Point mutations in a minibinder against an archaeal small heat shock protein domain

The surface covered by the binder comprised two strands of the target, an archaeal SHSP domain-containing protein, together with the loops beside them and a stretch near the C-terminus. The binder was a 77-residue minibinder. All structures and outcomes described here were computed, and none was measured in an experiment.

Target sequence: MAKTTKSELPEVLPEVCVNHDKEKYHIEIELPGVKKEDIDLEVGEDSLCIRAPREDAVYTACYSLAHSVDTGDVSARFDNGLLTVKAAFKHPIRVGVKIPIE

Starting binder sequence: GVVFYKNKIKPSDFEDPNIELLGVQPQEYSLESDDPNAPVELLIIYREGGMIVLVSVWVPKRKLERAIERYRRYLRQ

Predicted starting complex, target first:
Amino acid sequence: MAKTTKSELPEVLPEVCVNHDKEKYHIEIELPGVKKEDIDLEVGEDSLCIRAPREDAVYTACYSLAHSVDTGDVSARFDNGLLTVKAAFKHPIRVGVKIPIE
Amino acid sequence: GVVFYKNKIKPSDFEDPNIELLGVQPQEYSLESDDPNAPVELLIIYREGGMIVLVSVWVPKRKLERAIERYRRYLRQ
């Protein structure tokens, strides 16, 4: 009986593109060779963690987010090796300039 | 909420060998104004320990190009 499992497959960072507008993240994570059912995606108020095994490696990464997320308004879609995550901000961004008081 | 720009990081922070700058991305939504004083969001992406950290830096539009240059000097490669 030889247990030759690669239970400790090498961990690699996925390619990630992070964009957003004033109201939500739009995050694209490249996961070639991964099956949708094997993706473990967790989104917290200030974090996104992903674990997704493939044949010879495991994609694993945790991100500390710049803008807090409403965890009740997150969606994810996986198609053709691309995971797309849309996560609404807890507080939409208002772009303003601080005005000195004279 | 309301975002007022008081930046948490500066380019020289990446002289620290314990953090690795991964990316510098101006955020397109914040570039729409023609006002040179309009705040623009520059998304800084770096690795520290086992975490990838995204931090917003806000700069006036007129200073955006120089700010990008100052951060990008620390990209490895």
């Amino acid at each position: 009986m030889a247990k030759t499992t690669k239970s400790e497959l090498p961990e690699v960072l996925p390619e990630v593109c992070v964009n957003h507008d004033k109201e939500k993240y739009h995050i694209e994570i490249e996961l070639p060779g991964v099956k949708k059912e094997d993706i473990d995606l967790e989104v917290g108020e200030d974090s996104l963690c992903i674990r997704a095994p493939r044949e010879d490696a495991v994609y694993t990464a945790c991100y500390s987010l710049a803008h807090s997320v409403d965890t009740g308004d997150v969606s994810a879609r996986f198609d053709n090796g691309l995971l797309t995550v849309k996560a609404a901000f807890k507080h939409p961004i208002r772009v303003g300039v601080k005005i000195p008081i004279e | 909420g309301v975002v007022f720009y008081k930046n948490k990081i500066k380019p020289s922070d990446f002289e620290d060998p314990n953090i690795e700058l991964l990316g510098v991305q101006p955020q397109e939504y914040s570039l729409e104004s023609d006002d040179p004083n309009a705040p623009v969001e520059l998304l800084i992406i770096y690795r520290e320990g086992g975490m990838i950290v995204l931090v917003s830096v806000w700069v006036p539009k007129r200073k955006l190009e120089r700010a990008i240059e100052r951060y990008r000097r620390y990209l490895r490669q």

In the starting model, the binder's third strand paired with target residues C62 to A66 through backbone hydrogen bonds. Binder side chains also lay along target V18 to K22 and reached L13, H67, I93 and V95. Each mutant was made from, and compared with, the best design up to that point, termed the incumbent.

1. Mutation of E to D at position 41 was predicted to be strongly deleterious. In the incumbent, this glutamate on the binder's second strand hydrogen-bonded to target H20 and H67, whereas the mutant could not be placed reliably on the target. Aspartate keeps the carboxylate but is one methylene shorter, so it may have been unable to reach the histidines.

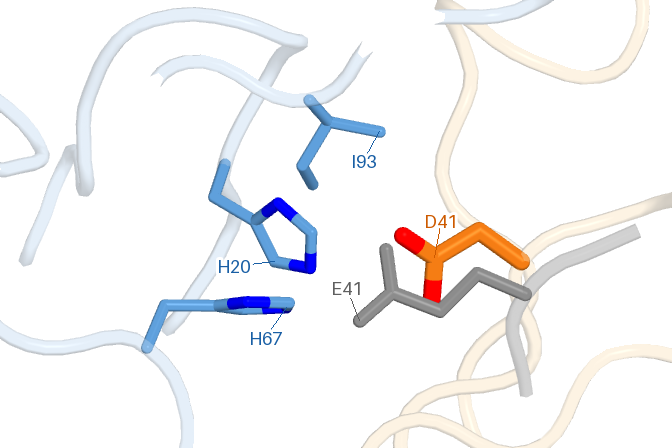
The E to D mutation at position 41 near target H20, H67 and I93, with the old side chain gray, the new one orange and target residues blue. In every panel, a dashed line is a polar contact in that particular model; a bond that most other predictions lack is treated as absent in the text.

2. With L to V at position 54, predicted binding was much weaker. The leucine, on the third strand, had rested against target V18 while its backbone paired with S64 and A66. No dependable complex emerged for the mutant. Valine suits strands well, so the likelier difficulty was that its shorter, β-branched side chain fell short of V18.

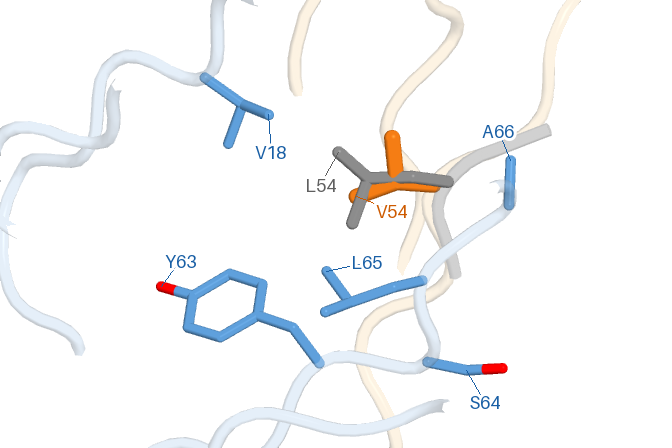
L to V at position 54, with target V18 and Y63 to A66.

3. The mutant carrying E to S at position 41 ranked far lower. Its binding mode was uncertain, leaving no evidence of a substitute for the glutamate's bonds to target H20 and H67. Serine can form hydrogen bonds but is short and uncharged, and together with the aspartate result this suggested that reach mattered here.

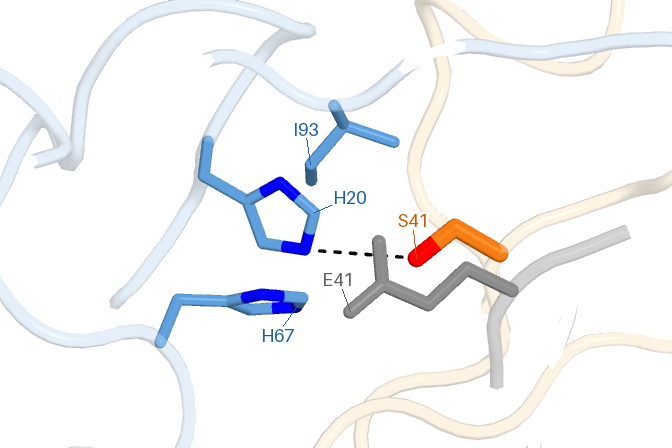
E to S at position 41, with target H20, H67 and I93.

4. Changing Q to H at position 27 produced a large predicted loss. This loop glutamine had lain against target H20 and hydrogen-bonded to its backbone, but the histidine mutant had no well-defined position on the target. A rigid, polar ring may have fitted poorly in a space occupied by a flexible chain.

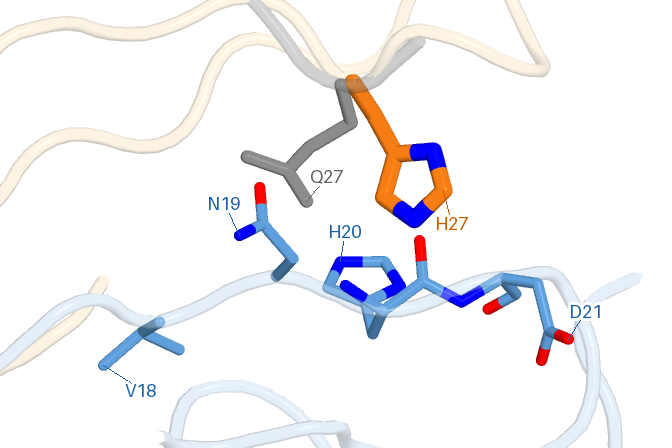
Q to H at position 27, overlaid on the earlier design's pose, with target V18 to D21.

5. Predicted affinity was much lower after mutation of Y to V at position 29. From the binder's second helix, the tyrosine had spread across target H20, D21 and K22. The mutant gave no trustworthy pose, plausibly because valine is too small to cover the same surface as an aromatic ring.

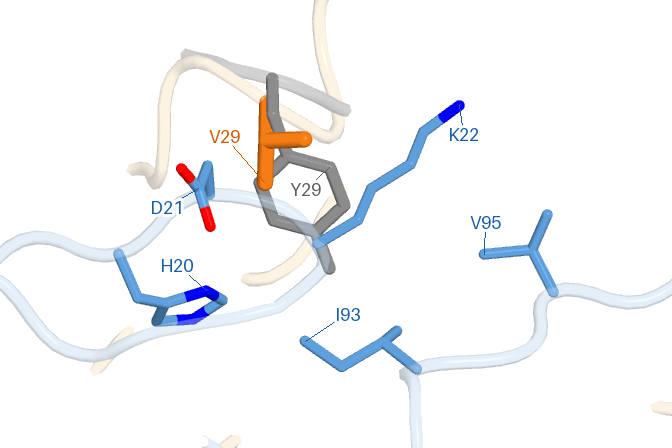
Y to V at position 29, with target H20, D21, K22, I93 and V95.

6. Mutation of E to D at position 65 was predicted to be neutral. Neither acid made a lasting contact with the target from this site on the third helix. Elsewhere, binder R47 settled against target L13 without changing the ranking. The shortening that had been so costly at position 41 was thus tolerated away from the interface.

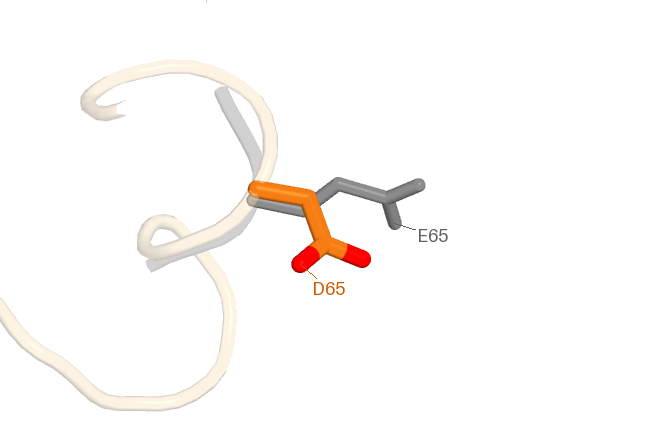
E to D at position 65, with no target residue near enough to be drawn.

7. The mutant with Q to D at position 27 ranked far below the incumbent. No reliable complex was obtained to show what became of the contacts with target H20. Aspartate is shorter than glutamine, offers little nonpolar surface and would bring a negative charge near target D21, any of which could have contributed.

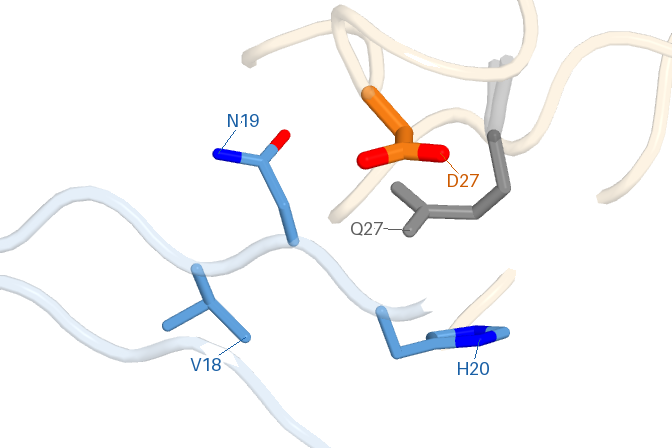
Q to D at position 27, with target V18, N19 and H20.

8. Predicted binding was essentially unchanged by R to G at position 47. The arginine, on the second strand, had only grazed target L13, and glycine made no persistent contact. Since the whole side chain could be removed, it apparently contributed little, and the starting design remained the incumbent.

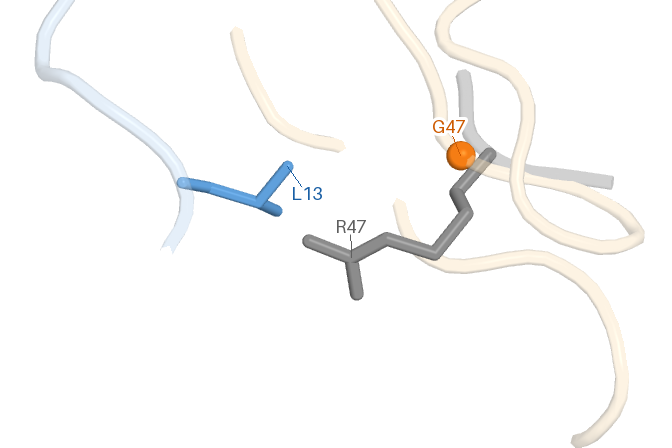
R to G at position 47, with target L13.

9. Mutation of Q to L at position 27 gave a large predicted gain. Leucine still lay against target H20, although it could not form the glutamine's hydrogen bond to the backbone. That bond was evidently dispensable. Taken with the histidine and aspartate mutants, this suggested that the site favored an aliphatic surface against H20 over a polar group. This mutant became the incumbent.

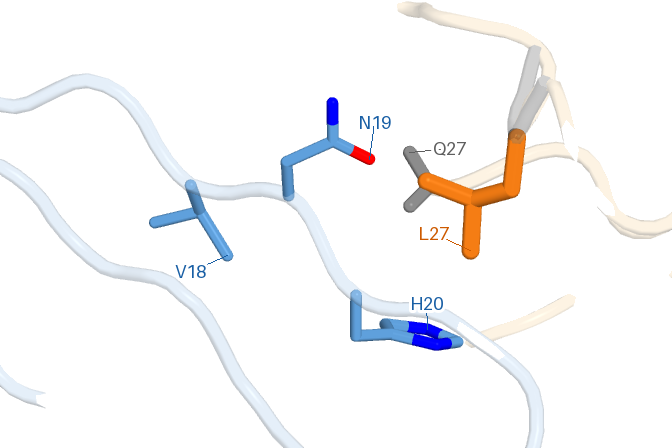
Q to L at position 27, with target V18, N19 and H20.

10. Replacing S with L at position 56 was predicted to be highly deleterious. The serine, on the third strand, had hydrogen-bonded to target H67, and the mutant could not be positioned with any certainty. Leucine removes the hydroxyl and adds bulk, so either the missing bond or crowding near the histidine may have been responsible.

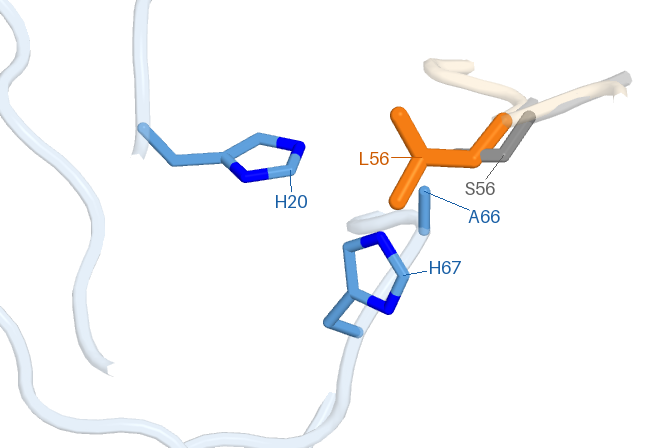
S to L at position 56, overlaid on the earlier design's pose, with target H20, A66 and H67.

11. With Q to H at position 25, predicted affinity was far lower. The glutamine, on the first strand, had hydrogen-bonded to the backbone of target V18, whereas histidine kept no stable contact. Binder P39 and W58 also lost their packing against target V95 and I93, respectively. The shorter, stiffer side chain probably could not present a donor to V18, and the wider interface may have loosened as a result.

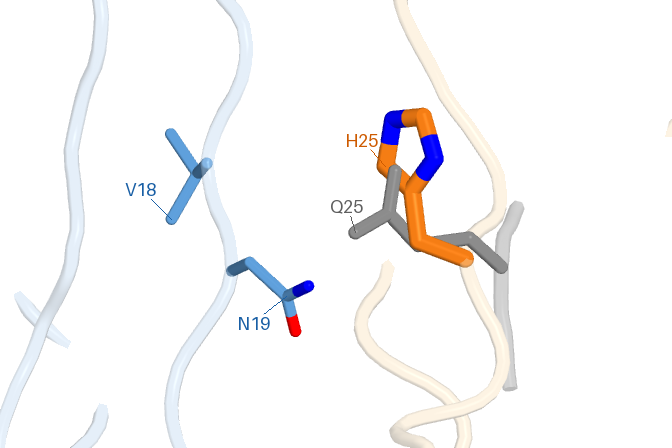
Q to H at position 25, with target V18 and N19.

12. The mutant bearing Q to K at position 25 ranked higher. Lysine preserved the hydrogen bond to the backbone of target V18 and added one to N19, while binder L54 gained contact with target Y63. A long, flexible chain ending in a donor appeared well suited to this strand edge, which would also account for the histidine result. The mutant, now carrying K25 and L27, became the incumbent.

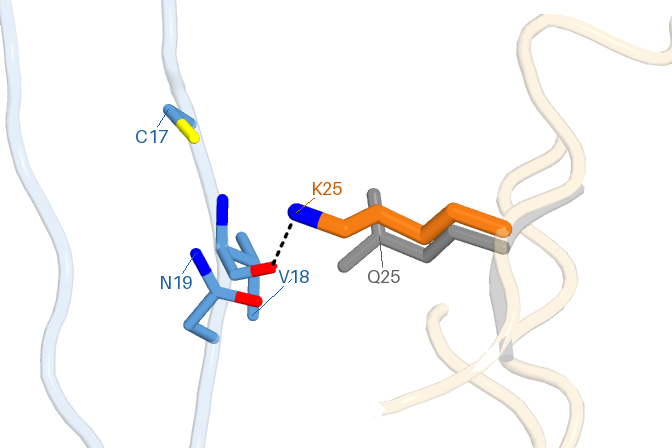
Q to K at position 25, with target C17, V18 and N19.

13. Mutation of G to S at position 50 brought neither a predicted gain nor a loss. Glycine, in the loop preceding the third strand, had made no sustained contact, and serine merely brushed target C62. The loop seemed to accept a small side chain without profiting from it, and the mutation was not retained.

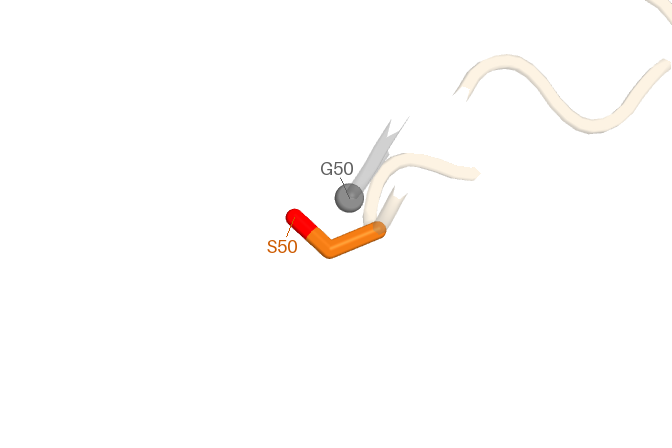
G to S at position 50, with no target residue near enough to be drawn.

14. The mutant with Y to N at position 5 ranked about level with the incumbent. The tyrosine, in the N-terminal loop, had made only glancing contact with target R94, and asparagine made no consistent contact. Binder L54 also lost its contact with target Y63. Neither interaction therefore appeared essential, and the incumbent was kept.

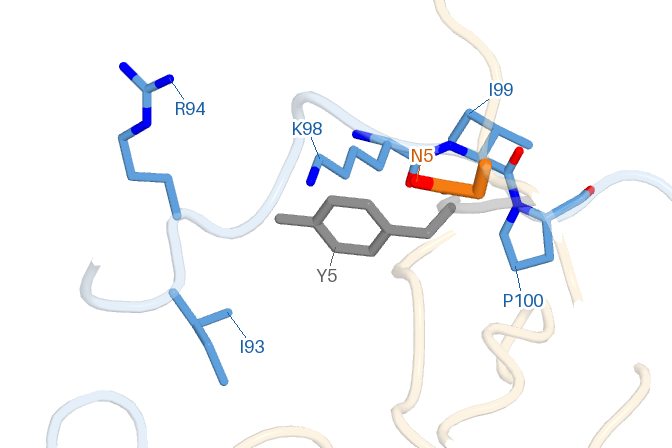
Y to N at position 5, with target I93, R94, K98, I99 and P100.

15. Changing V to L at position 3 was predicted to be neutral. Valine in this loop had not engaged the target steadily, whereas leucine reached target G96, and binder W58 gained contact with target V95. These peripheral additions did not improve the ranking, perhaps because the terminal segments were mobile, and the mutation was set aside.

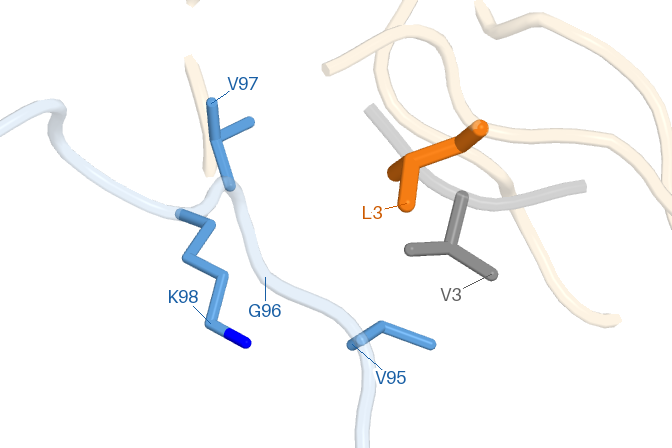
V to L at position 3, with target V95 to K98.

16. Mutation of L to M at position 43 was predicted to be beneficial. Both side chains packed against target V18 from the second strand, so the contacts alone did not explain the gain. The longer, unbranched methionine may have conformed more closely to the valine. M43 was carried forward with K25 and L27 in the new incumbent.

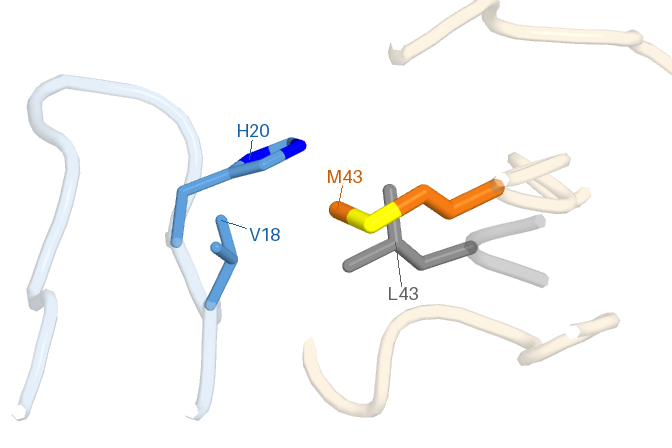
L to M at position 43, with target V18 and H20.

17. Predicted binding was far weaker with L to D at position 27. In the incumbent, the leucine lay against target N19 as well as H20, whereas the mutant yielded no credible pose. Aspartate had now been unfavorable in place of both glutamine and leucine, supporting the inference that a short, charged group was ill suited to this packing site.

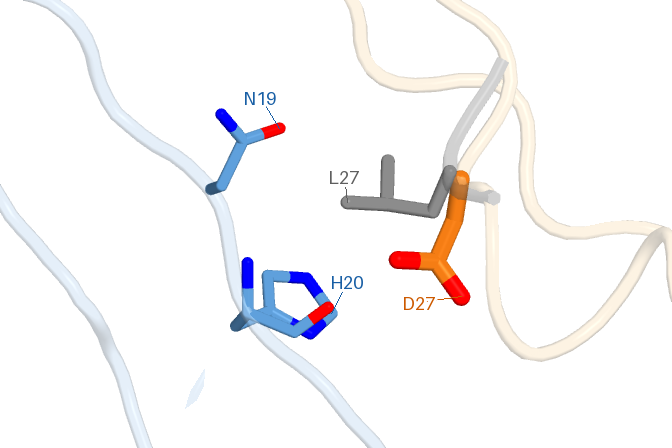
L to D at position 27, overlaid on the earlier design's pose, with target N19 and H20.

18. Mutation of V to T at position 53 left predicted affinity about the same. Threonine, like valine, rested against target S64 from the third strand. Binder V2 gained contact with target V97, while binder Y29 lost contact with target H20. The shared β-branched shape probably explained the tolerance, and valine was retained.

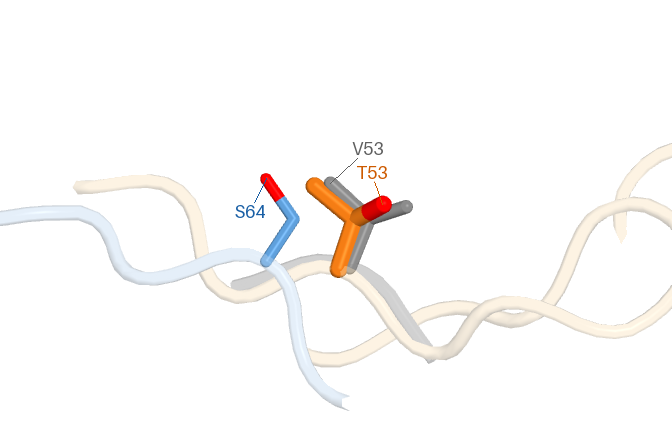
V to T at position 53, with target S64.

19. Exchanging E for Y at position 41 caused a large predicted loss. The incumbent's glutamate hydrogen-bonded to target H20 and H67 and also packed against H67, but the mutant's placement was unresolved. Tyrosine is long, yet bulky and uncharged. With the aspartate and serine results, this suggested that the histidines needed a carboxylate held at the appropriate distance.

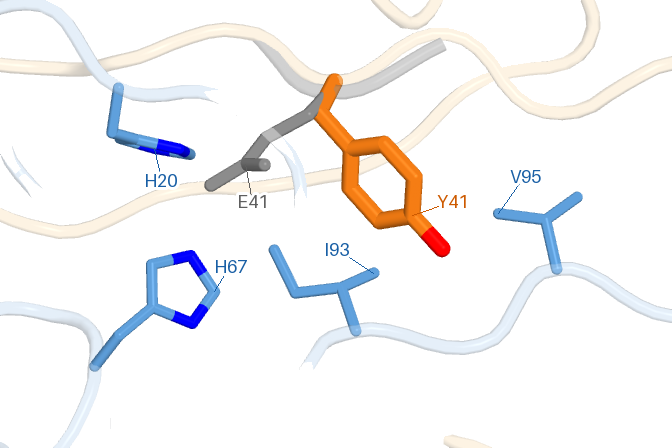
E to Y at position 41, overlaid on the earlier design's pose, with target H20, H67, I93 and V95.

The best design overall was mutant 16, which combined Q to K at position 25, Q to L at position 27 and L to M at position 43. It ranked far higher than the starting design, and its interface was predicted with confidence.

Final binder sequence: GVVFYKNKIKPSDFEDPNIELLGVKPLEYSLESDDPNAPVELMIIYREGGMIVLVSVWVPKRKLERAIERYRRYLRQ

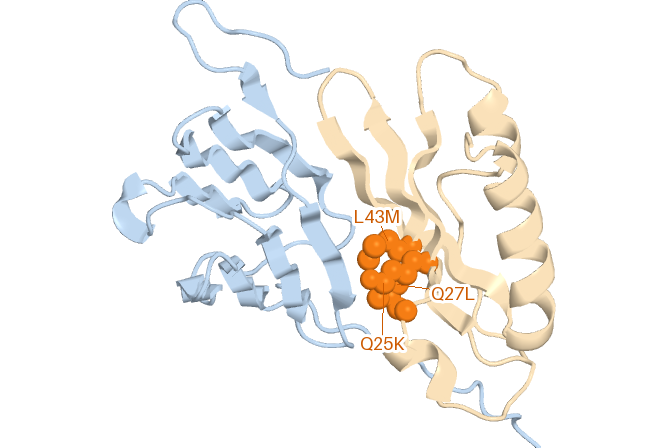
The whole final complex, with the target pale blue, the binder pale orange and the side chains that differ from the start as orange spheres.

Overall, the predictions favored a binder that paired with the target strand at C62 to A66 and fitted closely around V18, H20 and H67. Binder I52 and L54 supplied the backbone pairing, flanked by M51 and V53, while P39 and W58 covered target V95 and I93. Of these, only positions 53 and 54 were varied, and 53 accepted threonine. Target V18 was best served by nonpolar side chains with sufficient reach, leucine at binder position 54 and methionine at 43, and by a long hydrogen-bond donor, lysine, at 25. Around target H20, the preferred binder residues were an aliphatic leucine at 27 and a broad tyrosine at 29. Glutamate at 41 bridged target H20 and H67, and a small hydroxyl-bearing serine at 56 also engaged H67.

The predictions argued against shortening the binder's side chains at 29, 41 or 54, introducing tyrosine at 41 or leucine at 56, and placing histidine at 25 or 27 or aspartate at 27. The mutations tried at peripheral positions 3, 5, 47, 50 and 65 made little difference, so the fit of side chains at the center of the site appeared to matter more than added contacts at its rim.